Client: My target is a DUF2190 family protein from Actinomycetes. The site is made of strands and loops, where greasy side chains lie among charged ones and exposed backbone. How does a helical minibinder satisfy such a mixture?

Target: MAIATASVFSHTDALVKIWNFAAPTPKGTLAVQNGVVGVSLTNTTGITARKVTEIGPYEISEPTEAGVGNDKATSIGQYAAGVAIDGTFTFRDIVSTGTTPVPTSTPQGTPVFLTAGGALTLVSTSNTRVGVVNYSATYQKAAGKLPIAIGL

Starting binder: GKLDYEELKRLKRLLNRFLMKHGKLNAAQIAEVIDYVIKMREESVSKKTLRDLRDFMRRFLRDIEKVEDAEELKKVINEVIKQFEEELQ

Predicted structure:
Amino acid sequence: MAIATASVFSHTDALVKIWNFAAPTPKGTLAVQNGVVGVSLTNTTGITARKVTEIGPYEISEPTEAGVGNDKATSIGQYAAGVAIDGTFTFRDIVSTGTTPVPTSTPQGTPVFLTAGGALTLVSTSNTRVGVVNYSATYQKAAGKLPIAIGL
Amino acid sequence: GKLDYEELKRLKRLLNRFLMKHGKLNAAQIAEVIDYVIKMREESVSKKTLRDLRDFMRRFLRDIEKVEDAEELKKVINEVIKQFEEELQ
Repeated sequence: MAIATASVFSHTDALVKIWNFAAPTPKGTLAVQNGVVGVSLTNTTGITARKVTEIGPYEISEPTEAGVGNDKATSIGQYAAGVAIDGTFTFRDIVSTGTTPVPTSTPQGTPVFLTAGGALTLVSTSNTRVGVVNYSATYQKAAGKLPIAIGL
Repeated sequence: GKLDYEELKRLKRLLNRFLMKHGKLNAAQIAEVIDYVIKMREESVSKKTLRDLRDFMRRFLRDIEKVEDAEELKKVINEVIKQFEEELQ
């Protein structure tokens, strides 16, 4: 079983936010924070130092060297990543029931869920909905893999 | 003065691609403020906001100066900076 990890792909129009994580978190991680589903587009980086600048309604934390831009609510010693909160991402190791990989016949729009252990499944019971299957015209179907429009 | 919102959308896309490839979180911060400017289009964004964003983008350009596969991004950032400077006159 693996933590749900996206193959980062094609979401140049995604709305991206900076999220803080309590621990180092790799690029492509599917996460749910405060009810919002997101996929990290970057590895996390440690928050060591910042200069805060206001731009419109935003407070931007600029790195002083190799640091991380976060809002001012973020404590030094946390880990920040850029996170897409919409878009379609391809995930692998998705199961239908038990350990059975999702079939290539999995229909468009099928809801997908995240277990407490971080795995993706089509089973809704006791799991968190994270999106729906969203094929593109060129998607090459394979068992256990699905393109998921997150947050739906 | 009118900003070219299609170019701002293009910049957002290029910044997201750059973020995904290089992991520079400042790209995400710029994209977020650009999105704010796009959303506020009819309500006008203050000149202070445009100046601050322009200055932030200039610093970002310096930070990515040596990144070889970012020529289109650098070009579009410069074009957007020129738009902002025209609005700030």

Consultant: The starting binder uses three helices. Helix 1 lies along the target's T12–A14 loop, helix 2 runs from target A80 and I18 to Y58, and helix 3 covers target I55 and forms a salt bridge with E62. All structures and binding changes here are computed, with no laboratory measurement.

Client: What does the replacement N26→L do to the binder?

Consultant: Predicted binding is essentially unchanged. On helix 2, the asparagine only grazes target G69, and leucine only grazes target I60, so the extra hydrophobic surface probably has little to bury against. We keep the starting design.

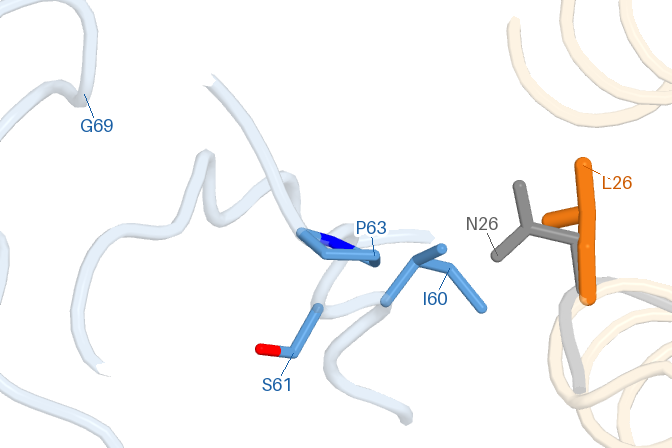
N26→L near target I60, S61, P63 and G69, with the old side chain gray, the new one orange and target residues blue. Only one of the repeated predictions is pictured each time, with dashes for its possible hydrogen bonds; some don't hold up in repeat predictions, and the text doesn't count them.

Client: And R13→I/L25→N/L53→I?

Consultant: This mutant is predicted to bind far worse, with no reliable placement on the target. Originally, binder R13 rests on target T12, L25 on A80 and A81, and L53 just brushes I55. A polar amide seems a poor partner for two alanines, but any of these replacements could be responsible.

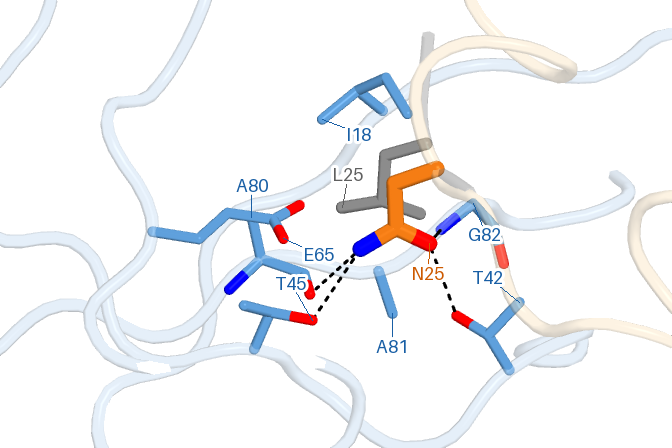
L25→N among target I18, T45, A80 and A81.

Client: What about H22→Q/D52→N?

Consultant: The modelled interface deteriorates, and the binder's position becomes uncertain. Binder H22, on helix 1, has no consistent target contact, while D52, on helix 3, packs against target I55. Neither has a salt bridge to the target to lose, so the contacts leave this unexplained.

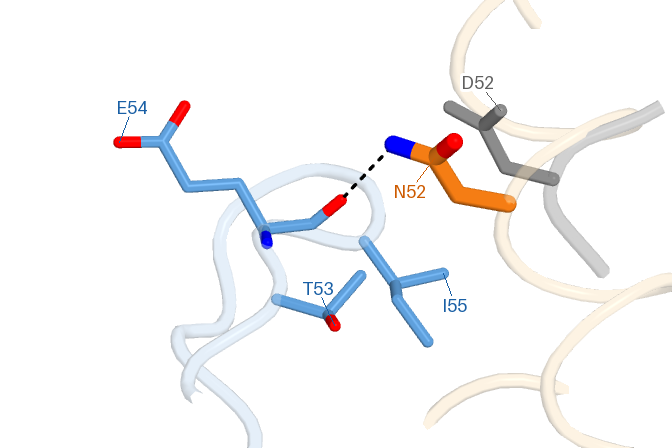
D52→N beside target T53, E54 and I55.

Client: How does R13→Y fare?

Consultant: The modelled interface holds about level. Tyrosine leans on target T12 as arginine does, suggesting that this helix 1 contact can do without the positive charge. Binder T49 slips off target I55, and the starting design remains the best design so far.

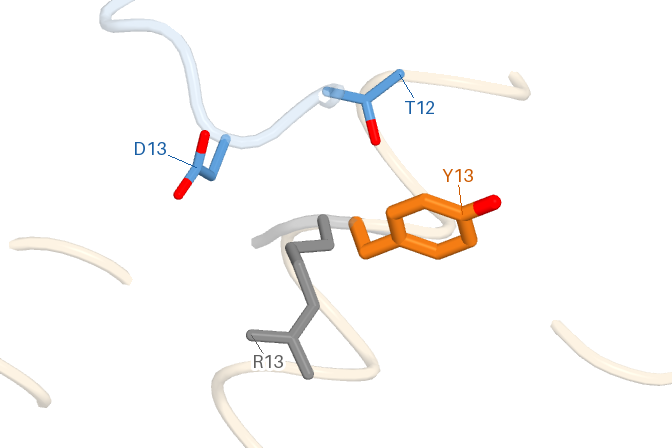
R13→Y next to target T12 and D13.

Client: Suppose we take K12→Y/E32→H/D35→W.

Consultant: That is predicted to bind worse, and no dependable pose emerges. Beforehand, binder K12 lies against target D13, E32 against K17 and Y58, and D35 at the edge of L15. The mutant removes two charges that complement their target neighbours and adds bulk, though I cannot separate those effects.

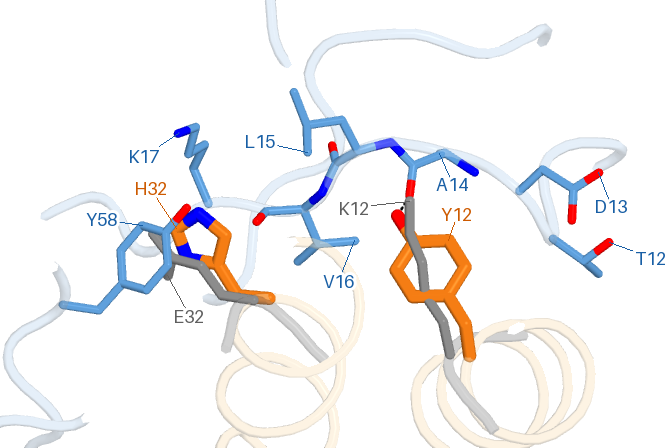
E32→H and K12→Y with target D13, L15, K17 and Y58.

Client: What happens with E32→F?

Consultant: The modelled interface improves. Like glutamate, phenylalanine on helix 2 packs against target K17 and Y58, but it also reaches L15, plausibly burying more nonpolar surface. Elsewhere, binder N26 gains a hydrogen bond to the backbone of target P63 and A28 meets V16, while L19 leaves target L41. This becomes the best design so far.

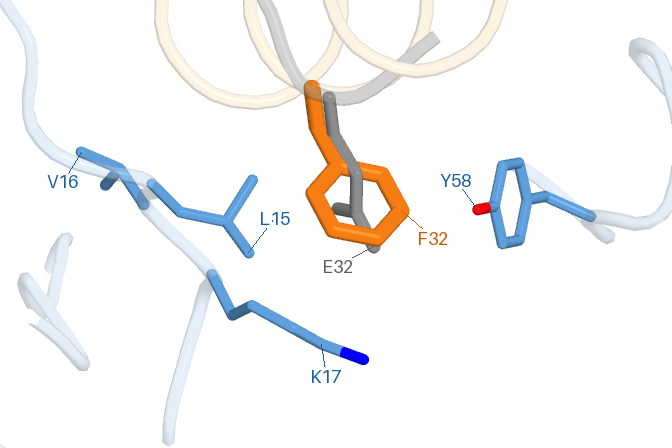
E32→F beside target L15, V16, K17 and Y58.

Client: From there, K24→D/Y36→W?

Consultant: Predicted binding falls sharply, and the model cannot place the binder with confidence. Binder K24, in the loop after helix 1, only skims target E65, while Y36 sits on target P57 and Y58. The mutant reverses a charge and enlarges a ring, but without a pose I cannot say which matters. We keep the E32→F design.

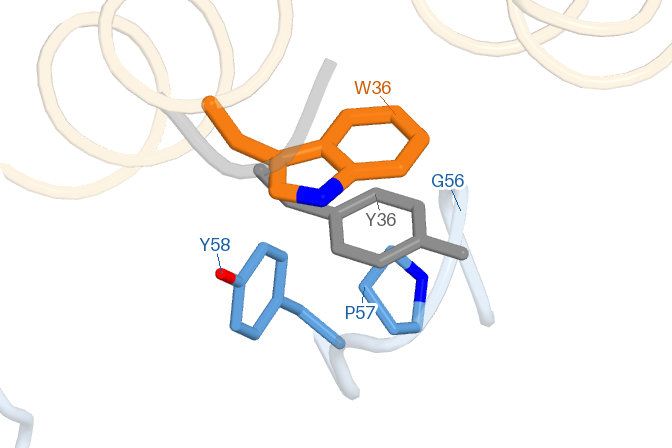
Y36→W by target G56, P57 and Y58.

Client: And R13→L?

Consultant: It is predicted to bind much worse. In this design, binder R13 touches both target T12 and D13, whereas leucine keeps only T12. Losing a positive neighbour for the aspartate may contribute. However, uncharged tyrosine is tolerated in the starting design, so charge alone is an incomplete explanation.

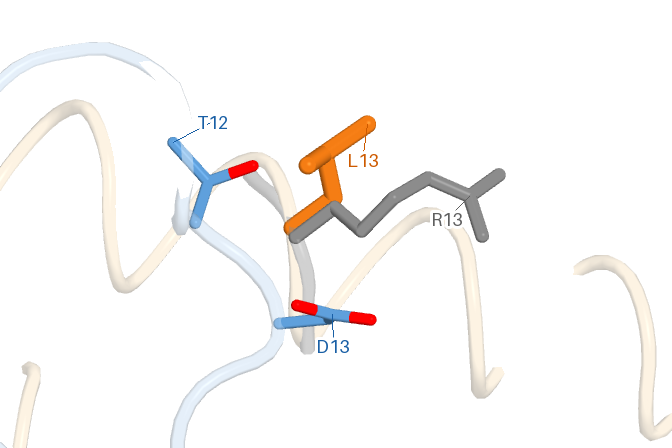
R13→L next to target T12 and D13.

Client: What do you expect from M20→R/L25→E?

Consultant: The modelled interface deteriorates badly, leaving no trustworthy pose. In the best design so far, binder M20 packs on target H11, T12 and L41, and L25 nestles among I18, T45, E65, A80 and A81. Both replacements put charges where nonpolar side chains were packed, probably at a high cost in shedding water.

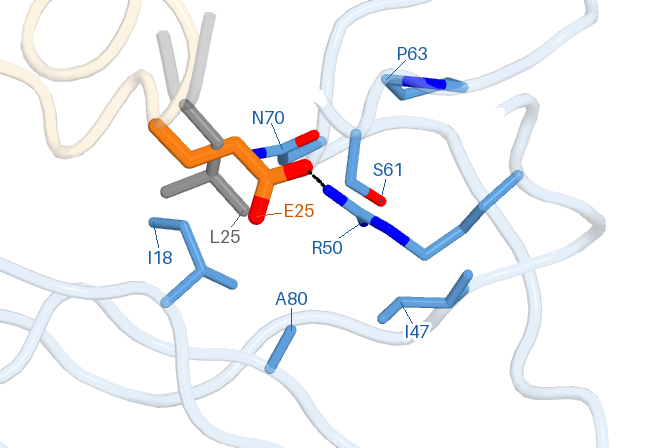
L25→E with target I18, R50, P63 and A80.

Client: How about K24→D/L25→F/F32→E?

Consultant: This mutant is predicted to bind far better. Binder F25 keeps leucine's contacts with target I18, T45, A80 and A81, giving up those with E65, and its ring may fill that largely nonpolar patch more fully. The restored E32 loses target L15, but stays on K17 and Y58 and hydrogen-bonds to the backbone of I18. Binder D24 merely brushes target T42, and K12 shifts its hydrogen bond from the backbone of target D13 to that of A14.

Phenylalanine is an appealing explanation, but no mutant isolates it. All three replacements carry forward, so position 32 is glutamate again.

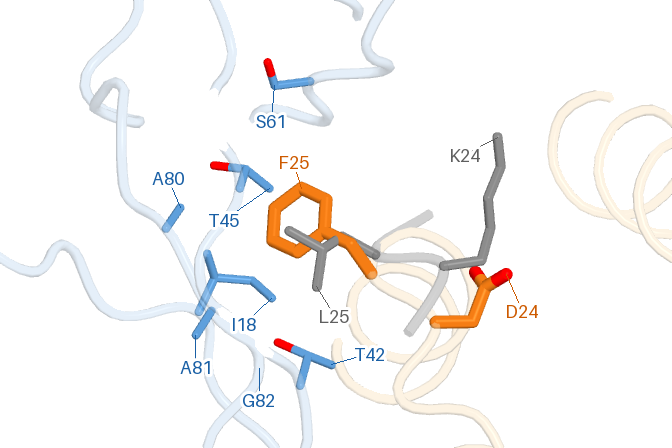
L25→F and K24→D with target I18, T42, T45, A80 and A81.

Client: What does L19→F do on that background?

Consultant: Predicted binding drops steeply, and the binder has no well-defined position. Binder L19, on helix 1, fits against target V16 and L41. Phenylalanine is also hydrophobic, so its larger, rigid shape is the likelier problem.

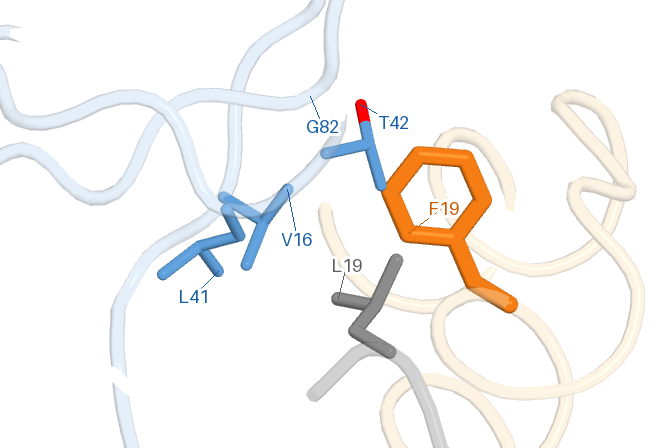
L19→F among target V16, L41, T42 and G82.

Client: And Q29→Y?

Consultant: The modelled interface deteriorates greatly. On helix 2, tyrosine retains glutamine's packing on target I18 and I60 and its hydrogen bond to the S61 backbone, and adds packing on S61. Binder D35, however, loses its hydrogen bond to the backbone of target V16. The ring may displace the helix, though the contacts hardly account for so large a loss.

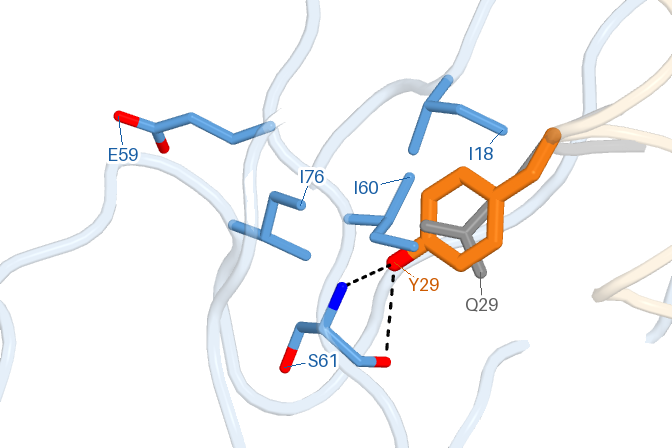
Q29→Y near target I18, I60 and S61.

Client: What about L19→F/A31→L?

Consultant: That is predicted to bind far worse. Binder F19 adds target T42 and G82 to leucine's contacts, and L31 sits on V16 as alanine does. Meanwhile, binder K12 and M20 lose their hydrogen bonds with target A14 and K27, and R13 leaves T12. Together with L19→F alone, this suggests that the ring pushes helix 1 out of place. Neither replacement is kept.

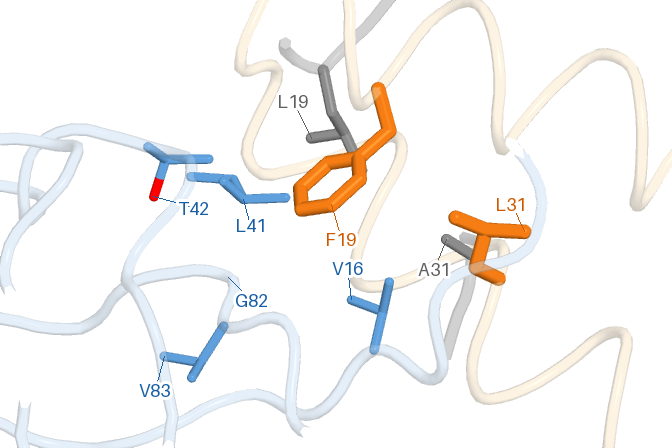
L19→F and A31→L around target V16, L41, T42 and G82.

Client: How does N16→Y/Y36→W turn out?

Consultant: The modelled interface improves, making this the best design so far. Binder N16, on helix 1, packs on target T12 and hydrogen-bonds to the backbone of T12 and A14. Tyrosine trades those bonds for one to H11 and spreads across target H11 through A14, V16 and L41. Binder W36 adds target G56 to the P57 and Y58 contacts, and K12 gains a salt bridge with target D13.

Both rings cover more surface, so either could help. Y36→W and K24→D both belong to the earlier mutant that loses its pose, which suggests that their effects depend on the surrounding sequence.

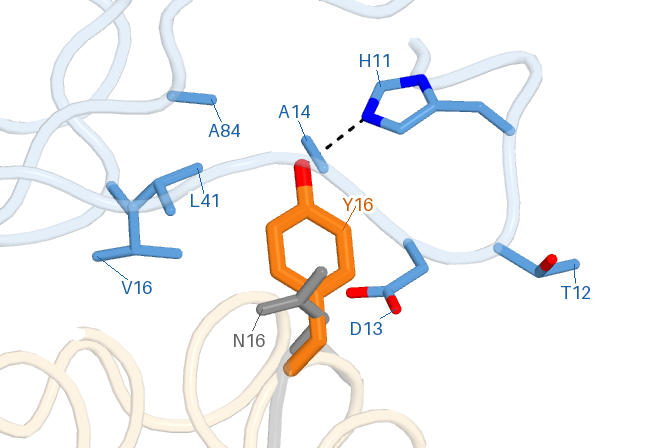
N16→Y against target H11, T12, D13, A14, V16 and L41.

Client: And K12→E/N26→E?

Consultant: This mutant is predicted to bind much worse. Binder K12 has a salt bridge with target D13 and a hydrogen bond to the A14 backbone. Glutamate loses both and sets a negative charge beside D13, while binder Y16 loses its bond to target H11. Binder E26, unlike the loosely touching asparagine, forms a salt bridge with target R50 and packs on P63. Repulsion at position 12 probably outweighs that gain, although the replacements are not tested separately.

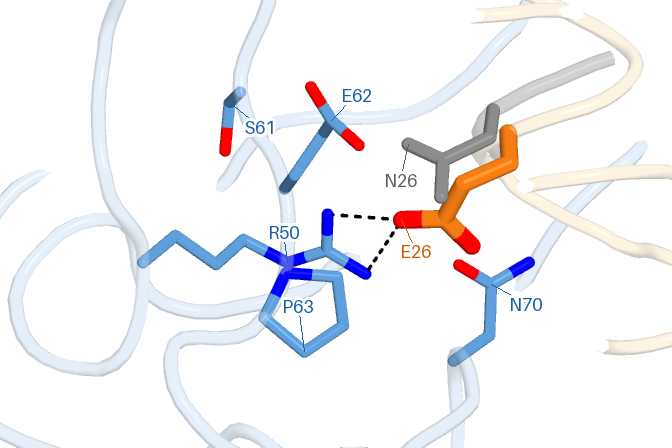
N26→E near target R50, S61, E62 and P63.

Client: Which design is best overall?

Consultant: The one carrying N16→Y/K24→D/L25→F/Y36→W. It is predicted to bind far better than the starting design, with a confidently modelled interface.

Final binder: GKLDYEELKRLKRLLYRFLMKHGDFNAAQIAEVIDWVIKMREESVSKKTLRDLRDFMRRFLRDIEKVEDAEELKKVINEVIKQFEEELQ

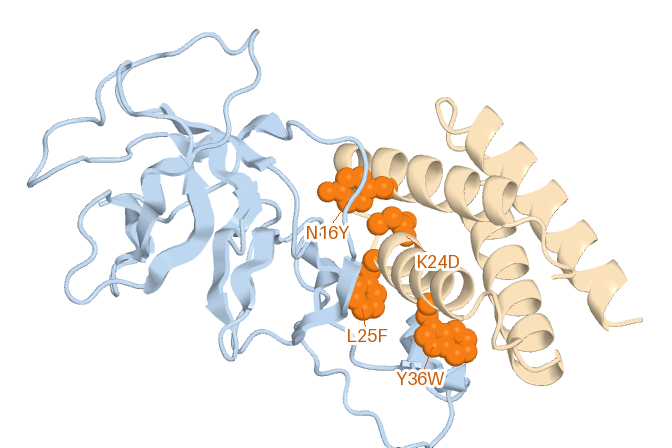
The final complex, with the target pale blue, the binder pale orange and side chains that differ from the start as orange spheres.

Client: So what does this target want from a binder?

Consultant: The predictions favor aromatic rings at particular binder positions: Y16 along the target's H11–A14 loop, F25 on I18, A80 and A81, and W36 over G56–Y58. Each arrives with other replacements, so individual credit is uncertain. They also favor leucine at 19 against target V16, glutamine at 29 by the S61 backbone, and a positive charge at 12 beside target D13. Position 32, against target K17 and Y58, accepts glutamate or phenylalanine, depending on its neighbours. On helix 3, binder F56 on target I55 and I60 and the R59 salt bridge to target E62 persist, though neither position is varied.

The predictions argue against rings at 19 and 29 and leucine at 13. More tentatively, they discourage polar or charged side chains at 25, arginine at 20 and a negative charge at 12. Extra contacts are not enough, since added bulk is predicted to hurt here when it costs hydrogen bonds elsewhere.